Mutating a minibinder against a bacterial four helix bundle protein

The target is a four helix bundle protein from bacteria.

Target sequence: MKDFRDLVVWQKSHAFTMEVYRATSRFPDTERYGLTSQLRRSAASIPANIAEGCGRGSDPDLRRFLQMAMGSASESEYHILLAEDLEYIKSDKAERLASGVQEIKRMLATFIAKLAPTNPPKPRA

Starting binder: SGEAEEAARVFYGNIKDHIIPLIQIQIHLAKSEEELRAAEAALEEAKRALEGGTVEEAIEALRKSAPGSPEVERDIAEVRRRIEEFRRRHQ

Computed backbone of the complex, before any changes:
């Protein structure tokens, strides 16, 4: 297994996080500890959870961390919608961000599905 | 037409982009040096198909990533079903 940096899903989630930091840099100062912080946290949690899952020693642990990454991706999707509705980001930018996170969610879903329990039954002592 | 050709280009590009992660998963799942070599070789074949080859070449690379795997054959069947649906909509 190569390190997490070789995974396309990690690469796209890291790039998405960078886009979120750029998009939120001009949010109102009143959001500094609100939406700005929340969206940045949820976005950064996607690649962080992927990386942590790759550092674990078992497929069930990897699957669990990929599911947490999926949750963070869904949270980011909501925060992008809210940012657009509050007019903090323009519709074209919001659409691009949403499309990016939706692509990441599709990749996570595929990975998670492949880690579903299909292993042989464990031997009994 | 030009629009139909562009739609096909985008569609087949997306198919090839989804095949790469499937092969990376087989690399992760490999339990032996032989399985690992097969999956890694398949990844290189798929990358070449992405750069200028065909979707059929990418599908064959996916099959080679885990020969005999029922899960991979199901992935291939799903990819082929999506291709057939696309063709029907654009015929």
């Amino acid at each position: 297994m190569k390190d997490f940096r070789d995974l396309v899903v990690w690469q796209k989630s890291h790039a998405f996080t960078m886009e979120v930091y750029r998009a939120t840099s001009r949010f109102p100062d009143t959001e500094r500890y609100g939406l700005t912080s929340q969206l940045r946290r949820s976005a950064a949690s996607i690649p962080a959870n992927i990386a942590e899952g790759c550092g674990r020693g078992s497929d069930p642990d990897l699957r669990r961390f990929l599911q947490m990454a999926m949750g963070s991706a869904s949270e980011s999707e909501y925060h992008i919608l809210l940012a657009e509705d509050l007019e903090y980001i323009k519709s074209d930018k919001a659409e691009r961000l949403a499309s990016g996170v939706q692509e990441i969610k599709r990749m996570l879903a595929t990975f998670i599905a492949k880690l579903a329990p299909t292993n042989p039954p464990k031997p009994r002592a | 037409s030009g629009e139909a050709e562009e739609a096909a280009r985008v569609f087949y590009g997306n198919i090839k982009d989804h095949i790469i992660p499937l092969i990376q998963i087989q690399i992760h799942l490999a339990k032996s040096e032989e399985e690992l070599r097969a999956a890694e070789a398949a990844l290189e074949e798929a990358k070449r198909a992405l750069e200028g080859g065909t979707v059929e070449e990418a599908i064959e690379a996916l099959r080679k990533s885990a020969p005999g795997s029922p899960e991979v054959e199901r992935d291939i069947a799903e990819v082929r079903r999506r291709i057939e649906e696309f063709r029907r909509r654009h015929q």

Every structure and outcome here is a computed prediction, and none is a measurement.

Q: In round 1, does the binder with Ile20→Ser and Glu71→Ala show enhanced affinity over the reference, meaning the best design so far, initially the starting binder?

A: No, predicted affinity is diminished. The mutations remove a hydrophobic side chain from helix 1 and a negative charge from helix 4. Neither design can be placed reliably on the target, so contacts cannot explain the drop.

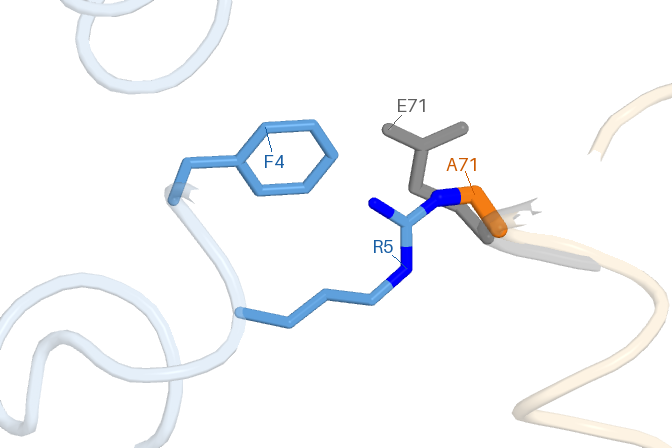
Glu71→Ala near target Phe4 and Arg5, with the old binder laid onto the new pose; old side chains are gray, new ones orange and target residues blue. The close-ups each come from a single predicted structure, whose polar contacts are dashed; some don't hold up in repeat predictions, and the text doesn't count them.

Q: Round 2, true or false: Leu29→Gly with Glu71→Asp would boost the binder's affinity.

A: False; predicted affinity goes down. Glycine may loosen helix 1, while aspartate shortens an acidic side chain on helix 4, but the binding geometry remains uncertain.

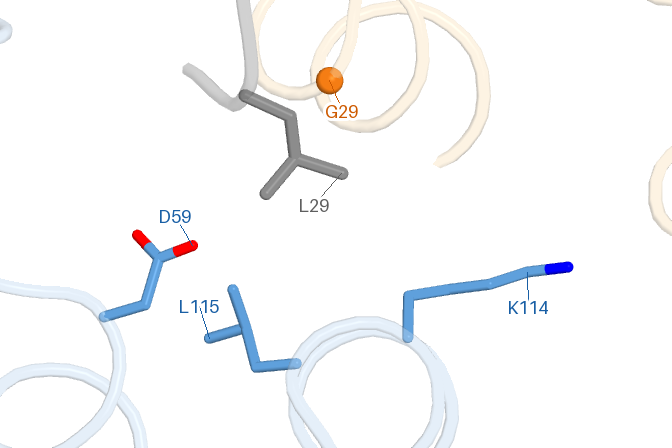
Leu29→Gly with target Asp59, Lys114 and Leu115.

Q: In round 3, would Ile25→Val with Val72→Gln help or hurt the interaction?

A: Hurt, the prediction says. Helix 1 loses a little hydrophobic bulk and a helix 4 position turns polar, again with no trustworthy contacts to compare.

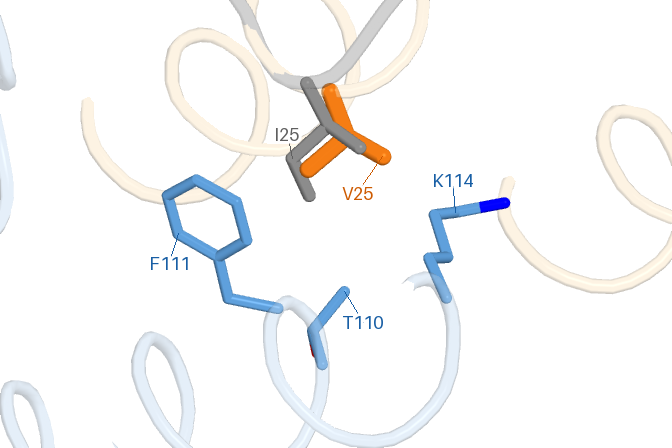
Ile25→Val with target Thr110, Phe111 and Lys114.

Q: In round 4, should I expect Val72→Leu with Asp75→Glu to leave binding intact, or change it?

A: Expect a change for the worse. Both helix 4 side chains keep their character and grow by one carbon. Without a dependable pose, the cause stays open.

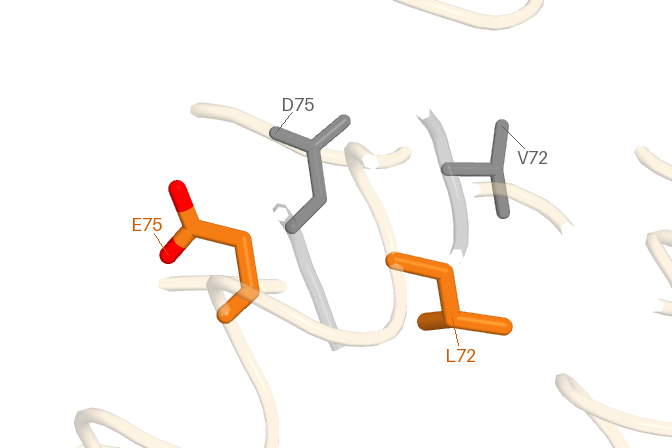
Asp75→Glu and Val72→Leu, with the old binder laid onto the new pose and no target residue close enough to draw.

Q: For round 5, determine whether the variant with Gln24→Met and His28→Phe retains, exceeds or falls short of the reference's binding.

A: It is predicted to fall short. Two polar side chains on helix 1 become hydrophobic, and no clear binding mode emerges. The starting binder remains the reference.

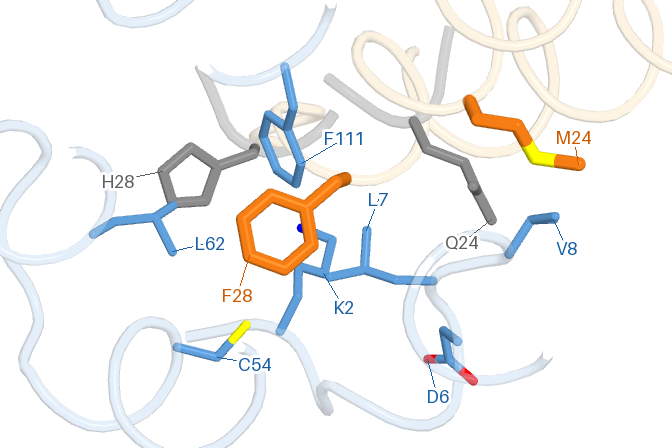
His28→Phe and Gln24→Met with target Lys2, Asp6, Leu7, Val8, Cys54, Leu62 and Phe111.

Q: In round 6, does the variant with His18→Tyr and Ile25→Leu show enhanced affinity over the reference?

A: Yes, predicted affinity is greatly enhanced, and this becomes the reference. Helix 1 now has a well-defined place, with Tyr18 against target Thr110 and Leu25 against target Lys114. Threonine's methyl group and lysine's long carbon stem both offer surface for nonpolar packing, though neither mutation can be credited alone.

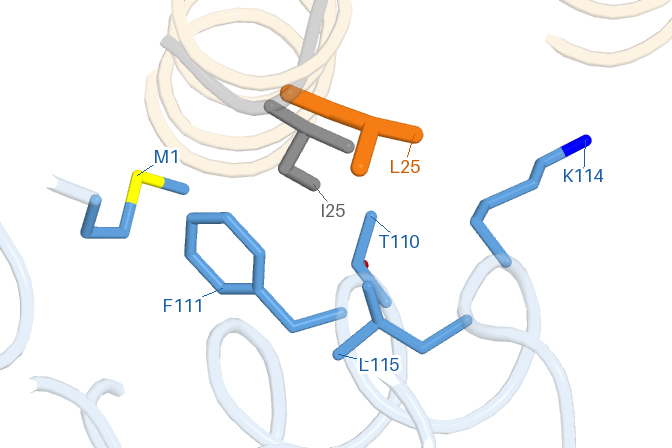
Ile25→Leu with target Met1, Thr110, Phe111, Lys114 and Leu115.

Q: Round 7, true or false: Tyr18→His with Pro21→Gly would boost the binder's affinity.

A: True, predicted affinity goes up, and both mutations carry forward. His18 lies against target Arg106 and Met107, whereas tyrosine meets Thr110. Pro21 rests on target Met107, Thr110 and Phe111, while glycine only grazes Met107 and Phe111. Proline disrupts helices, so removing it may let helix 1 settle better.

Nearby, binder Asn14 moves its hydrogen bond from target Arg106 to Lys12, and binder Asp17 escapes the like charge of target Glu103 and meets target Val8.

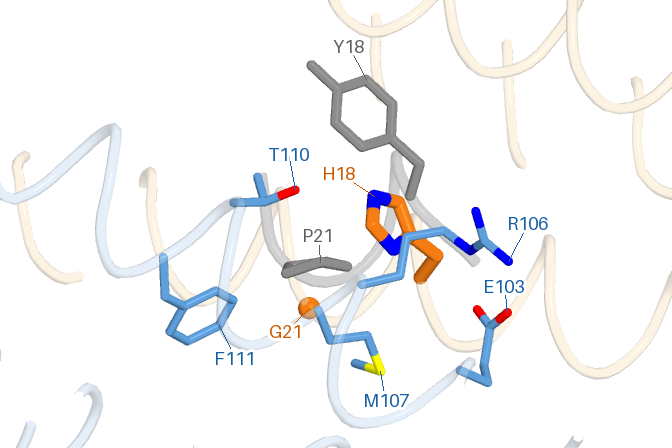
Pro21→Gly and Tyr18→His with target Glu103, Arg106, Met107, Thr110 and Phe111.

Q: In round 8, would His18→Thr with Gln24→Ile help or hurt the interaction?

A: Hurt, by a large predicted margin, and the binder no longer docks convincingly. In the reference, His18 contacts target Arg106 and Met107, while Gln24 lies on target Leu7 and hydrogen bonds to the backbone of target Asp6 and Val8. Isoleucine's side chain cannot make those bonds, which may account for part of the loss.

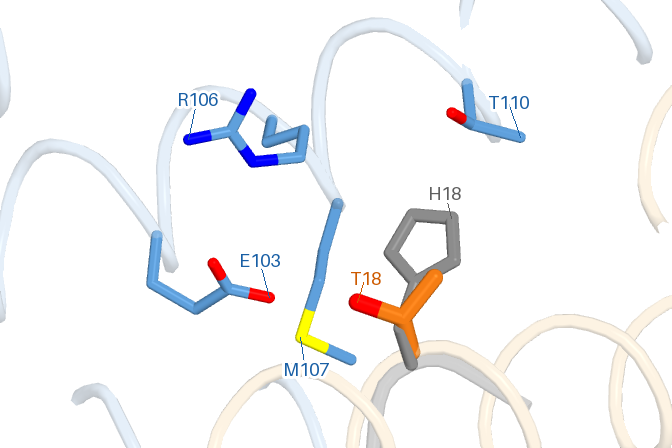
His18→Thr, laid onto the earlier design's pose, with target Glu103, Arg106, Met107 and Thr110.

Q: In round 9, should I expect Ile20→Trp with Asp75→Gln to leave binding intact, or change it?

A: Expect it to become much worse. Tryptophan meets target Val8 as isoleucine does, but on helix 4 the salt bridge from Asp75 to target Lys114 gives way to a faint touch. Binder Asn14 also loses its hydrogen bond to target Lys12. New packing by binder Leu22 and His28 apparently cannot compensate.

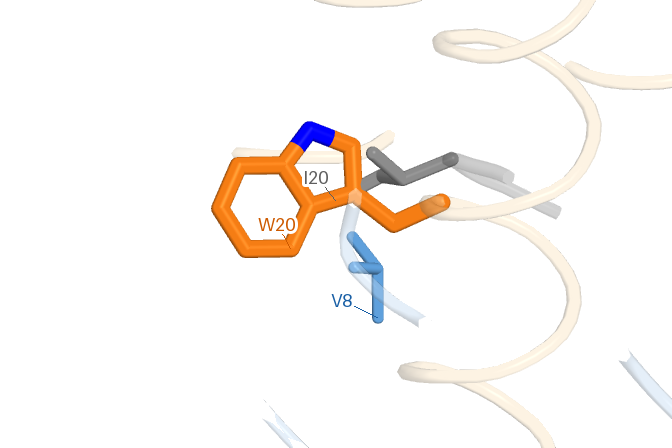
Ile20→Trp with target Val8.

Q: For round 10, determine whether the variant with Leu22→Ser and Glu71→Tyr retains, exceeds or falls short of the reference's binding.

A: It falls far short in the prediction. Both old side chains only brush the target, whereas Ser22 hydrogen bonds to target Lys114 and Tyr71 leans on that same lysine. Binder His18 loses target Met107, but the contacts hardly explain so large a drop.

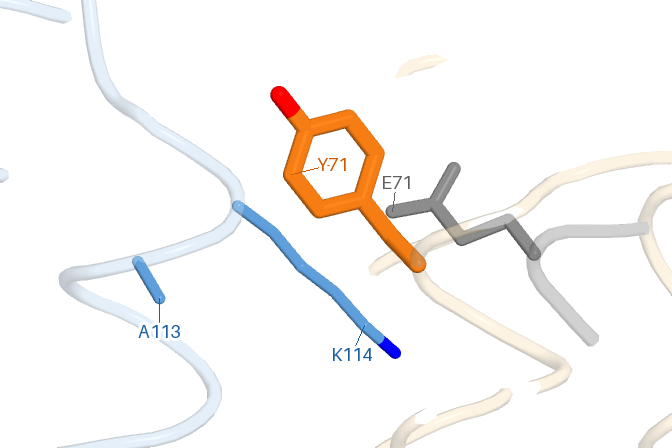
Glu71→Tyr with target Ala113 and Lys114.

Q: In round 11, does the variant with His18→Tyr and Leu25→Ile show enhanced affinity over the reference?

A: Yes, modelled affinity is enhanced, and both mutations are kept. Tyr18 preserves histidine's packing with target Arg106 and Met107 and adds a hydrogen bond to target Thr110. Ile25 keeps leucine's contacts with target Phe111 and Lys114 and also reaches that threonine. Together they plausibly suit its half polar, half nonpolar character.

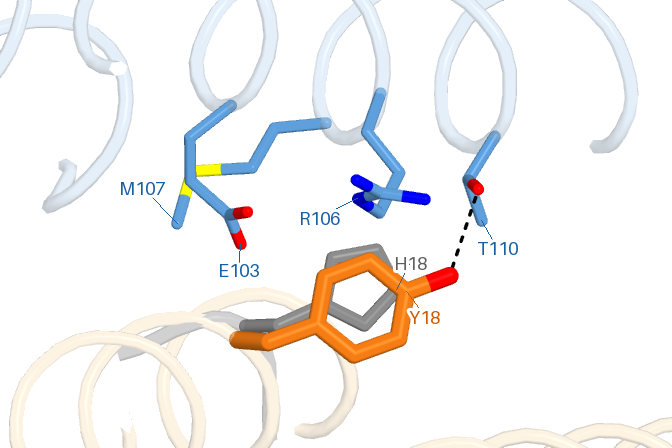
His18→Tyr with target Glu103, Arg106, Met107 and Thr110.

Q: Round 12, true or false: Tyr18→Thr with Leu22→Gln would boost the binder's affinity.

A: False; predicted affinity stays about level, and the reference stands. Thr18 gives up tyrosine's packing and hydrogen bond, merely skimming target Glu103 and Met107, while binder position 22 remains marginal. A new contact between binder Leu29 and target Lys114 may offset the loss.

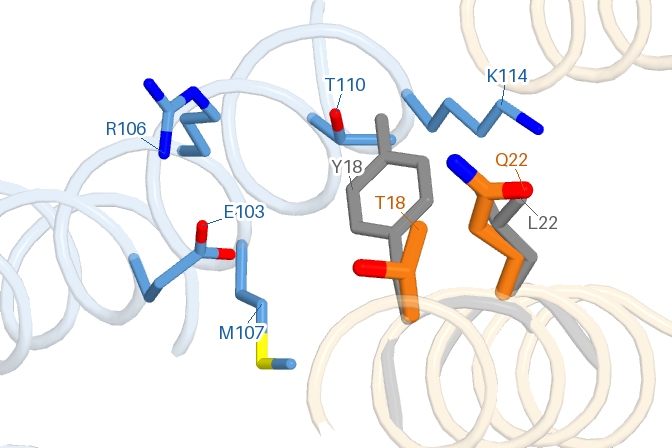
Tyr18→Thr and Leu22→Gln with target Glu103, Arg106, Met107, Thr110 and Lys114.

Q: In round 13, would Asn14→Asp with Arg82→Ala help or hurt the interaction?

A: Hurt, as modelled. Asp14 turns a hydrogen bond with target Lys12 into a salt bridge, but puts negative charge beside target Glu103. On helix 4, Ala82 abandons arginine's salt bridge to that glutamate and its contact with target Arg106. An acid thus loses its partner and gains a repelling neighbour, a likely cost.

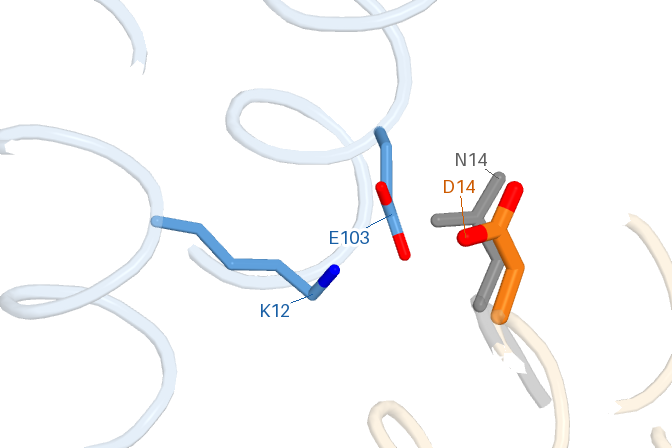
Asn14→Asp with target Lys12 and Glu103.

Q: In round 14, should I expect Gly21→Leu with Leu50→His to leave binding intact, or change it?

A: Expect a change for the better; both mutations join the reference. Where glycine scarcely reaches target Val8, Leu21 nestles against the hydrophobic target residues Val9 and Met107. Binder Leu22 and Glu71 also engage target Lys114, through packing and a salt bridge respectively, although binder Tyr18 and Ile25 shed some packing. Position 50 on helix 2 makes no lasting target contact either way, so Leu21 is the likelier contributor, though it is not tested alone.

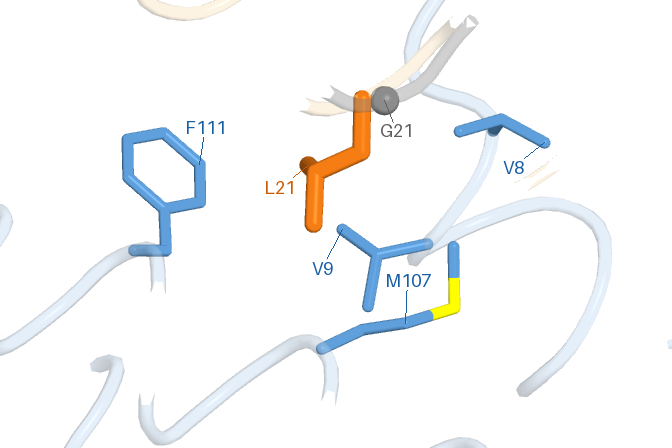
Gly21→Leu with target Val8, Val9, Met107 and Phe111.

Q: For round 15, determine whether the variant with Tyr18→Thr and Ala38→Arg retains, exceeds or falls short of the reference's binding.

A: It roughly retains the predicted binding and is not adopted. Threonine forfeits tyrosine's close contacts with target Met107 and Thr110, while binder Leu21 gains target Phe111, perhaps compensating. Position 38 on helix 2 stays out of the interface.

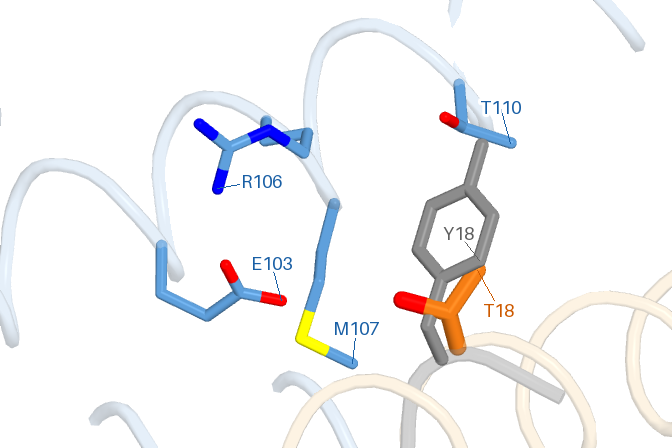
Tyr18→Thr with target Glu103, Arg106, Met107 and Thr110.

Q: In round 16, does the variant with Asp17→Asn and Gln24→Leu show enhanced affinity over the reference?

A: No, computed affinity is diminished. Neutral Asn17 loses aspartate's salt bridge to target Lys12, and binder Asn14 loses its hydrogen bond there too. Leu24 still lies on target Leu7 but cannot bond to the backbone of target Asp6 and Val8. Packing alone seems a poor substitute for these polar links.

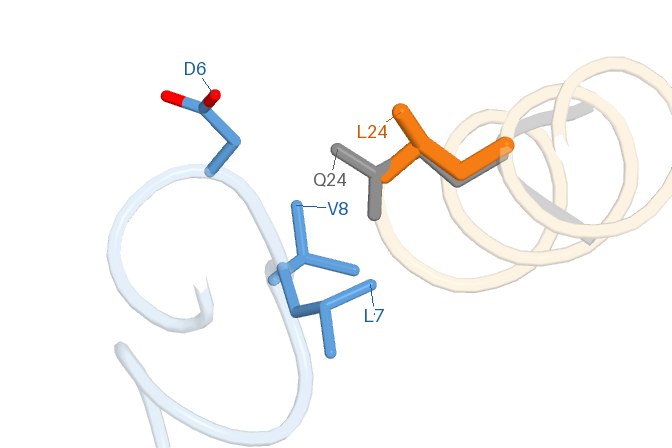
Gln24→Leu with target Asp6, Leu7 and Val8.

Q: Round 17, true or false: His28→Asn with Asp75→Asn would boost the binder's affinity.

A: False; predicted affinity goes down sharply, and the pose becomes unreliable. In the reference, His28 sits against target Met1 and Leu62 and hydrogen bonds to target Asp59, while Asp75 pairs with target Lys114. Asparagine offers neither the ring nor the charge, and either loss could matter.

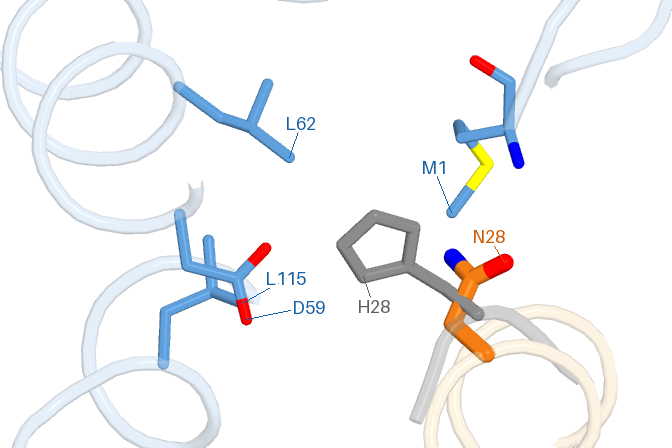
His28→Asn, laid onto the earlier design's pose, with target Met1, Asp59, Leu62 and Leu115.

Q: In round 18, would Glu40→Lys with Ala66→Leu help or hurt the interaction?

A: Neither, really: predicted binding is about the same, and the reference stays. Position 40 on helix 2 and position 66 in a loop make no persistent target contact before or after, which probably explains the tolerance.

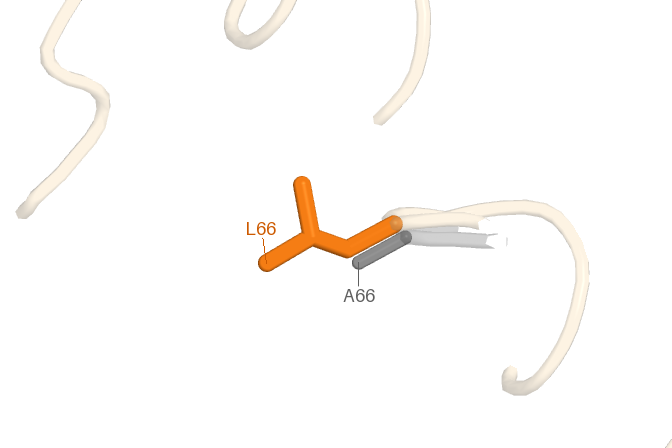
Ala66→Leu, with no target residue close enough to draw.

The best design overall comes from round 14. It differs from the start by His18→Tyr, Pro21→Leu and Leu50→His, and is predicted to bind far better, with a confidently modelled interface.

Final binder: SGEAEEAARVFYGNIKDYIILLIQIQIHLAKSEEELRAAEAALEEAKRAHEGGTVEEAIEALRKSAPGSPEVERDIAEVRRRIEEFRRRHQ

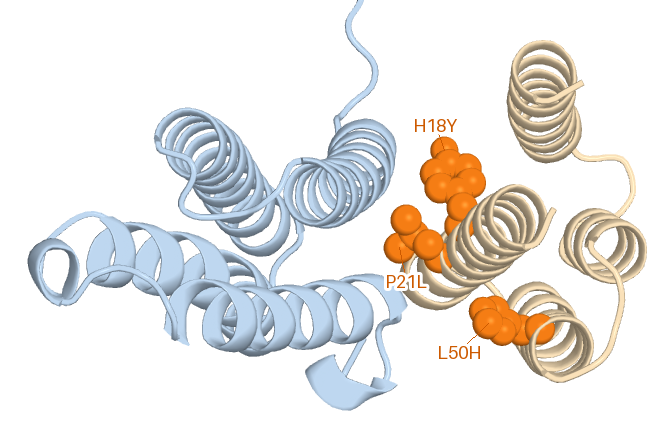
The final complex, with the target pale blue, the binder pale orange and side chains that differ from the start as orange spheres.

The predictions favor a binder whose helix 1 presents a hydrophobic strip: Ile20 on target Val8, Leu21 on target Val9 and Met107, Leu22 on target Lys114, and Ile25 on target Phe111 and Lys114. Tyrosine at binder position 18 suits target Met107 and Thr110, although variants with threonine there can do about as well.

Around that strip they favor matched polar groups. Binder Asn14 offers a neutral amide between target Lys12 and Glu103, and binder Asp17 offers an acid to that lysine. Binder Gln24 bonds to the target backbone at Asp6 and Val8, and binder His28 combines ring packing with a hydrogen bond to target Asp59. Helix 4 supplies complementary charges, Glu71 and Asp75 for target Lys114 and Arg82 for target Glu103.

Because the mutations come in pairs, individual preferences remain inferences. Still, the predictions argue against proline at binder position 21, a hydrophobic replacement for Gln24, neutralizing Asp75, or making the binder more negative opposite target Glu103.